# Editing a nanobody against a DUF427 protein

Target, a DUF427 domain-containing protein from Pseudomonas knackmussii: MNTPAHEHPIQIKTHSGRVDVHYDGELIASTQDALVLQEANYPPVFYIPERDTRPGYFVRSPHHTFCPFKGEASYYNLVHEGRVSENAAWTYEAPKASVAMIRGHIAFYPEQVRIHAED

Starting nanobody: QVQLVESGGGLVQAGGSLRLSCAASGYISSIYIMGWYRQAPGKERELVAGIFGGDGYTYYADSVKGRFTISRDNAKNTVYLQMNSLKPEDTAVYYCAAQLYSRGMKEYWGQGTQVTVSS

Co-folded model of the target and the binder:
């Protein structure tokens, strides 16, 4: 019988090195200041400072989701030359206090982009 | 695509119990959260309970804590909502929802099941 977990750990640390994100062959973000968020047993997620993204590829979506630990996520569609990938990136504009570091950062679904991280 | 099928709703007297089920099928390997929402006539839809797919962590709306229990049968990809000590205020259409980790965090919704609690 499965007993519900009593802890749901989230750890955030800085990534040492450059992280690049490509969409449809285009470099859409490049940073030396990425964060890595590790939530429970899910794959780690890069969070890229919004200032290090190229805004012409990002279009606000009306989509929102809720995480009881991170808060409400807002979404972007990624766009390039007529191609649209719906809700391919997300951000927490008002993250909960325990994850406040991710404010002002954008994350990407790995199926929608190519992420290259230097160590 | 993901299909969600709810069952277990009905009419019950105050103080009684019901157990709702939500069976998920289709492309389900990436479920992040499954949960229950409800909507009473004239009110906005509200969270009732959720369970994380990865570690089984559960969370509840304050109005149902101690009375409702969410659980999951991982082998059947089914979540359950055990509703005890039911009150007339719990009368609503109950919807199952799933958020997928790797599909643009897309939410899928069931058709809803009516729960009516008479005094």
């Amino acid at each position: 019988m499965n007993t519900p977990a009593h802890e749901h750990p989230i750890q955030i640390k800085t990534h040492s090195g450059r992280v690049d994100v490509h969409y449809d062959g285009e470099l859409i973000a490049s940073t030396q200041d990425a964060l890595v968020l590790q939530e429970a047993n899910y794959p780690p997620v890069f969070y890229i400072p919004e200032r290090d993204t190229r805004p012409g590829y990002f279009v606000r979506s009306p989509h929102h989701t809720f995480c009881p630990f991170k808060g409400e996520a807002s979404y972007y569609n990624l766009v390039h030359e007529g191609r649209v990938s719906e809700n391919a990136a997300w951000t927490y504009e008002a993250p909960k206090a325990s994850v406040a570091m991710i404010r002002g950062h954008i994350a990407f679904y790995p199926e929608q982009v190519r992420i290259h991280a230097e160590d | 695509q993901v299909q969600l099928v709810e069952s277990g709703g009905g009419l019950v007297q105050a103080g009684g119990s019901l157990r709702l089920s939500c069976a998920a099928s289709g492309y389900i390997s990436s479920i992040y959260i499954m949960g229950w929402y409800r909507q009473a006539p004239g009110k906005e839809r509200e969270l009732v309970a959720g369970i994380f797919g990865g570690d089984g962590y559960t969370y509840y709306a304050d109005s149902v804590k101690g009375r409702f229990t969410i659980s999951r049968d991982n082998a059947k990809n089914t979540v359950y909502l055990q509703m005890n000590s039911l009150k007339p205020e719990d009368t609503a259409v109950y919807y199952c929802a799933a958020q997928l980790y790797s599909r643009g965090m897309k939410e899928y919704w069931g058709q809803g099941t009516q729960v009516t609690v008479s005094s």

Numbering is sequential along each chain, with no antibody scheme. The site includes the target's N-terminal loop (T3 to H8), its E39 to P43 segment, and its H63 to K70 stretch, with Y75, Y109 and E111 nearby. All structures and binding outcomes here are computed, not measured. Each variant is compared with the baseline, the best design so far.

## CDR1, CDR2 and the N-terminal loop

Y32E replaces a CDR1 tyrosine that hydrogen-bonds to target E39, K70 and Y42 and lies against E39 and Y42. The variant is a far poorer predicted binder, and the model cannot place it reliably. Losing the ring and bringing a negative charge toward target E39 probably both hurt.

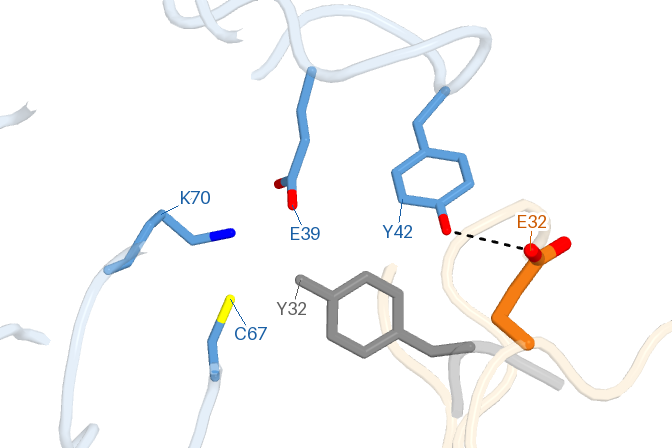
Y32E beside target E39, Y42 and K70, with the old side chain gray, the new one orange and target residues blue. These views use one predicted model apiece and draw its polar contacts as dashes; some don't hold up in repeat predictions, and the text doesn't count them.

T58M+R103E changes a CDR2 threonine resting on target P4 and a CDR3 arginine with no persistent contact. The pair is predicted to improve binding and becomes the baseline. M58 only grazes P4 and E103 stays unengaged, while binder D55 gains a backbone-to-backbone hydrogen bond with target A5. Neither edit can be credited alone.

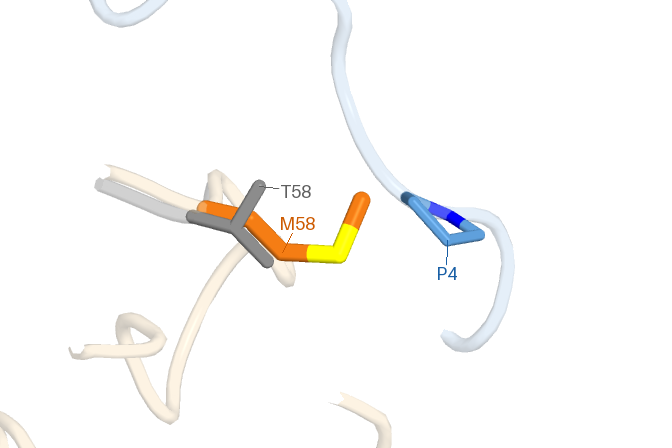
T58M beside target P4.

G56Y puts a ring on a CDR2 glycine that brushes target P4 and A5. By the score it is far inferior, and no dependable binding mode emerges. The loop may lack room here, or may need a backbone shape that glycine allows.

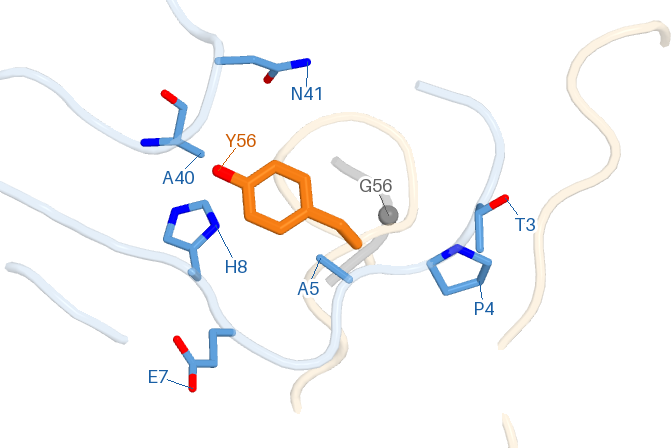
G56Y laid onto the baseline's pose, near target P4, A5 and N41.

I33F+F52I alters a CDR1 isoleucine just reaching target F66 and P68, and a CDR2 phenylalanine seated against target H8, P68 and F69. Predicted binding is greatly impaired, and the complex is uncertain. Moving the ring may spoil the fit around P68, though either edit could be responsible.

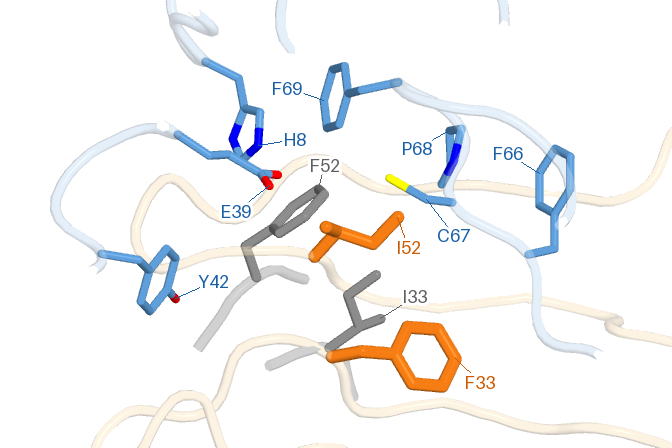
I33F+F52I near target H8, F66, P68 and F69.

Y32W enlarges the binder ring that contacts target E39, Y42 and K70. This is a much poorer predicted binder. Tryptophan keeps the packing and backbone bond with Y42 but loses E39 and K70. Aromatic character alone seems insufficient, and tyrosine's hydroxyl likely matters.

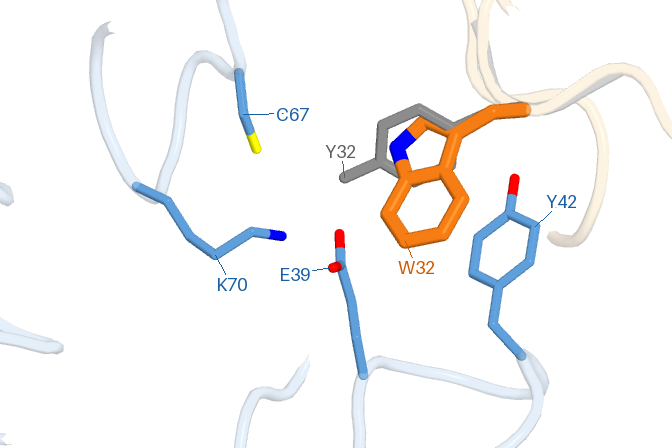
W32 and the Y32 it replaces, beside target E39, Y42 and K70.

## CDR3 and the CDR2 flank

M105G removes a CDR3 side chain lying on target Y75 and Y109, where the backbone also bonds to Y109. The edit is predicted to improve binding greatly and enters the baseline. The backbone of G105 now hydrogen-bonds to target H63 and Y109, and binder G104 also bonds to H63, although binder Y32 loses its backbone bond to target Y42. Glycine probably lets the loop settle closer.

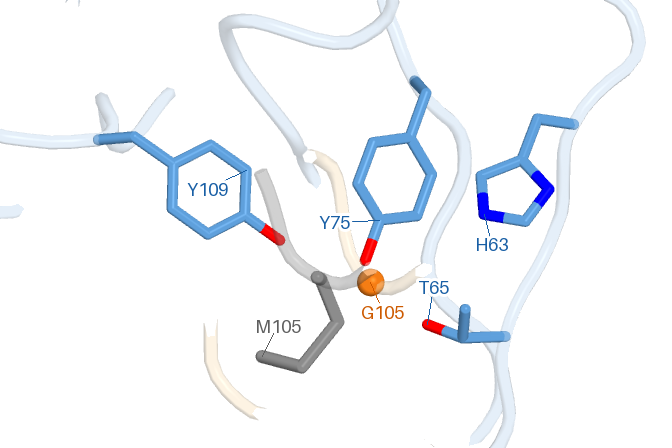
M105G among target H63, T65, Y75 and Y109.

G56I+M58F adds bulk at two CDR2 positions: the glycine near target P4 and A5, and the methionine, which in this baseline rests on P4. The variant is far inferior by the score, with no reliable placement. This fits a need for glycine at 56, but F58 may contribute.

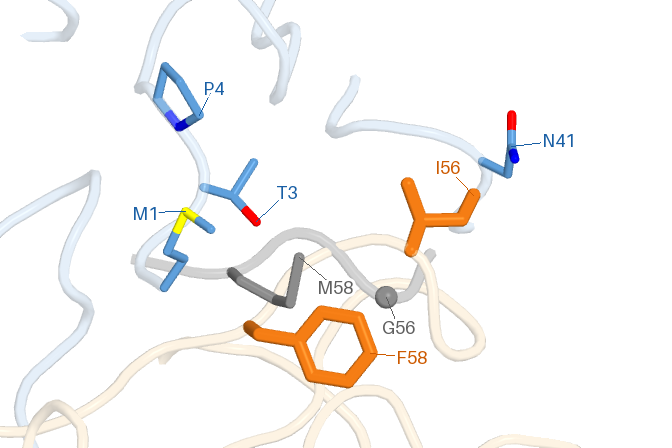
G56I+M58F near target T3, P4 and N41.

G104D replaces the CDR3 glycine whose backbone bonds to target H63. It is predicted to impair binding. That bond disappears, and aspartate only skims target H63, Y75, E86, N87 and Y109, although binder Y32 regains its backbone bond to target Y42. Lost flexibility or a charge near E86 could explain the cost.

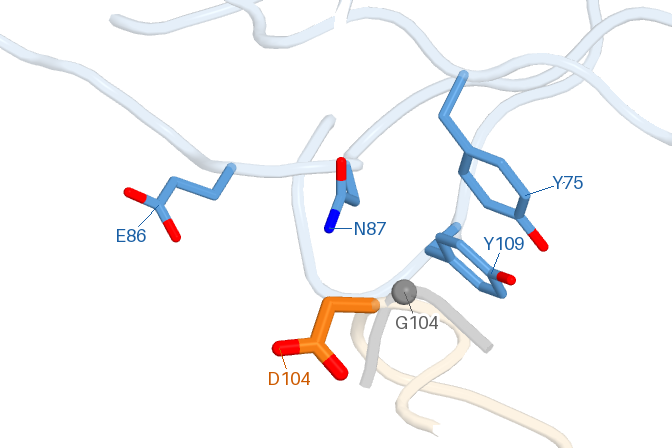
G104D near target Y75, E86, N87 and Y109.

M58F+S102K changes the CDR2 methionine on target P4 and a CDR3 serine now in marginal contact with target Y109 and E111. The result is a far poorer predicted binder with an unresolved binding mode. Lysine could in principle pair with E111, but no benefit shows. Both variants carrying F58 fare badly, though neither isolates it.

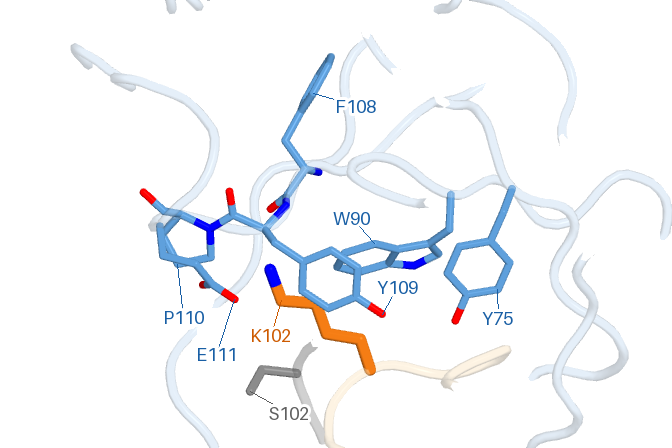
S102K laid onto the baseline's pose, near target Y75, Y109 and E111.

## CDR2 between target H8, Y42 and F69

F52I, now alone, replaces the binder ring against target H8, P68 and F69. It is predicted to impair binding severely. Isoleucine reaches the same three residues, but binder G54 loses its backbone bond to target N41, and binder D55 gives up target A5 while packing on H8. The ring probably holds CDR2 in position.

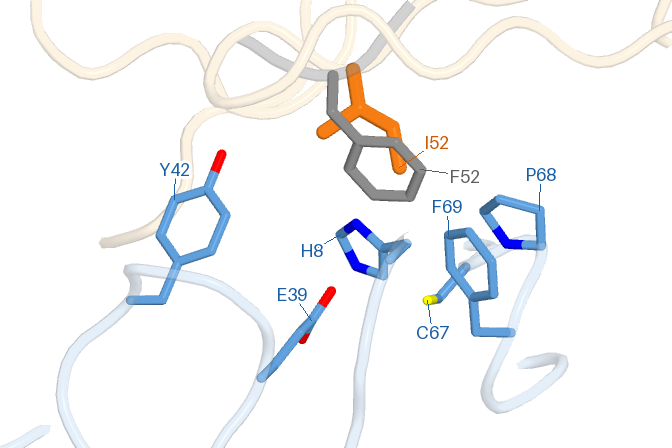
F52I among target H8, P68 and F69.

D55L replaces the CDR2 aspartate that hydrogen-bonds to target H8 and meets target A5 through packing and a backbone bond. The score puts it far below the baseline, and its position on the target is uncertain. Leucine's side chain cannot hydrogen-bond, which likely weakens the hold on the N-terminal loop.

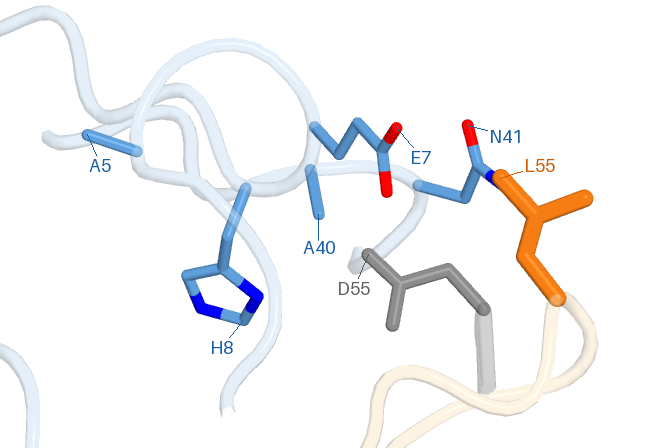
D55L near target A5, E7 and H8.

Y57F+Y59L edits two CDR2 tyrosines, the first spread over target H6, E7, H8 and F69, the second on target P68. This is a poorer predicted binder. F57 keeps its partners and adds target A5, L59 adds F69, and binder I33 and L47 pack on P68. These extra contacts do not explain the decline.

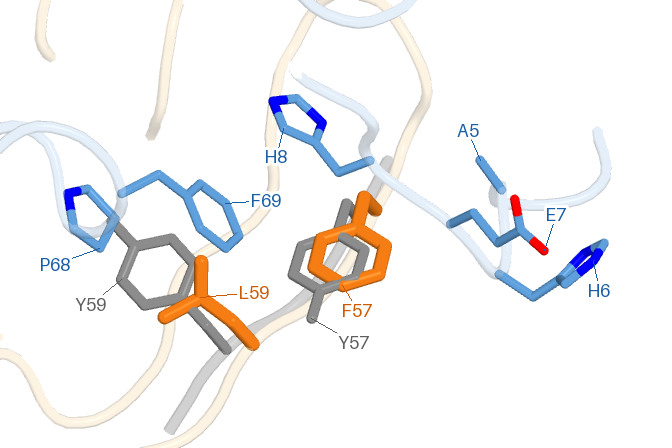
Y57F+Y59L near target H6, H8, P68 and F69.

G54L gives a side chain to the CDR2 glycine whose backbone bonds to target N41 and Y42. The variant is superior by the score and becomes the baseline. Leucine packs on both residues and keeps the bond to Y42, though not to N41. Binder Y32 recovers its backbone bond to Y42, while binder I33 and framework L47 pack on target P68 and F66, respectively. Nonpolar cover for Y42 plausibly outweighs the lost bond.

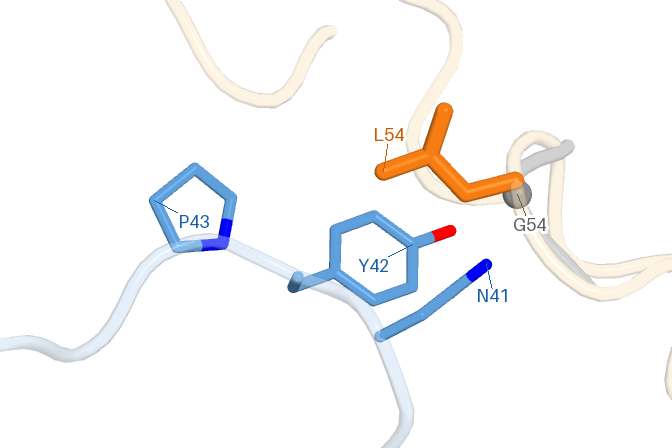
G54L beside target N41, Y42 and P43.

## CDR3 at target H63 and Y109

G105R puts a long, positive side chain on the CDR3 glycine bonded to target H63 and Y109. It is a much poorer predicted binder. Both backbone bonds survive and arginine packs on target T65 and Y75, but its charge approaches target K70, and binder Q99 loses T65. Repulsion and crowding are likely causes.

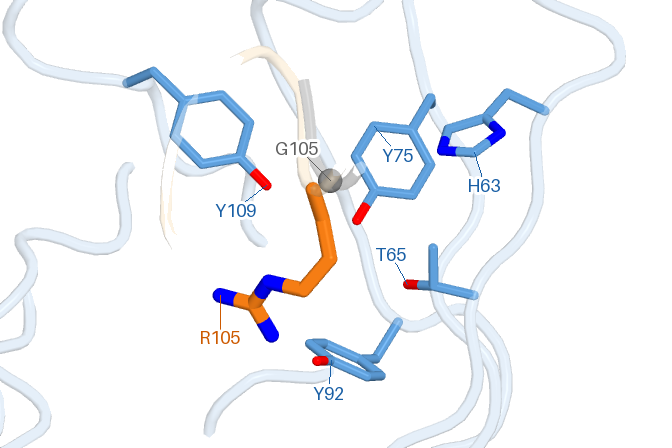
G105R among target H63, T65, Y75 and Y109.

D55N+G105E neutralizes the CDR2 aspartate at target A5 and H8 and makes the CDR3 glycine at target H63 and Y109 acidic. Together they are predicted to impair binding greatly. N55 keeps only its H8 bond, and binder Y57 and M58 lose target A5 and P4. E105 bonds to H63 and packs on target Y75, but its Y109 bond goes, as does binder G104's bond to H63. Both loops seem to loosen, so the blame cannot be divided.

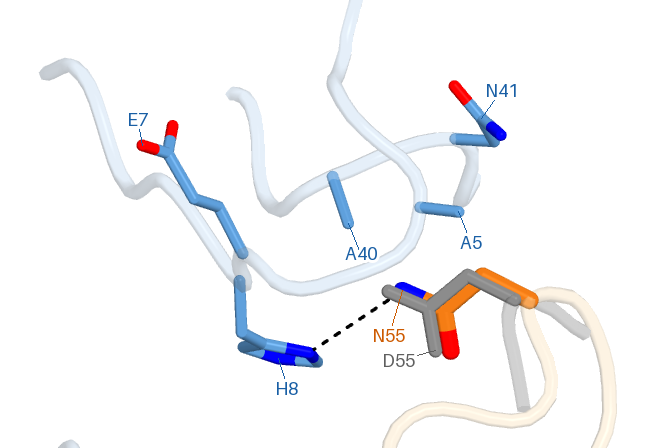
D55N near target A5, E7 and H8.

Y101W+G105M enlarges a CDR3 tyrosine lying on target Y42 and restores methionine at the glycine bonded to target H63 and Y109. The variant is far inferior by the score. W101 adds target P43, and M105 packs on target T65 but loses the Y109 bond. Binder Q99 loses T65, and binder Y32 loses target C67. A side chain at 105 may again obstruct the loop, while W101's own effect is unknown.

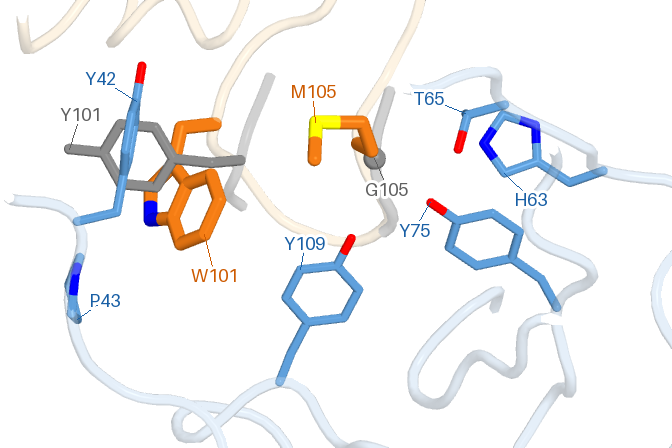
Y101W+G105M near target Y42, P43, H63 and Y109.

## What the target wants

The best design carries G54L+T58M+R103E+M105G. It is a far better predicted binder than the start, with a confidently modelled interface.

Final nanobody: QVQLVESGGGLVQAGGSLRLSCAASGYISSIYIMGWYRQAPGKERELVAGIFGLDGYMYYADSVKGRFTISRDNAKNTVYLQMNSLKPEDTAVYYCAAQLYSEGGKEYWGQGTQVTVSS

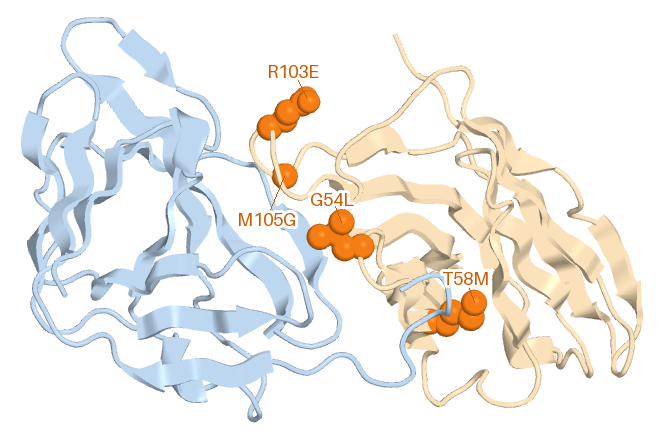
The whole final complex, with the target pale blue, the binder pale orange and side chains that differ from the start as orange spheres.

The predictions favor tyrosine at binder 32, which both packs and hydrogen-bonds at target E39, Y42 and K70, and phenylalanine at 52 against target H8, P68 and F69. They favor nonpolar leucine at 54 over target N41 and Y42, and polar aspartate at 55 beside target A5 and H8. The binder tyrosines at 57 and 59 are preferred as a pair. M58 and E103 are supported only together.

Elsewhere the predictions favor no side chain: glycine at binder 56, and at 104 and 105, where the backbone meets target H63 and Y109. They argue against bulk or charge at these glycines, a positive charge near target K70, and replacing Y32 or F52. Extra contacts alone are a poor guide, since several variants gain them and are still poorer predicted binders.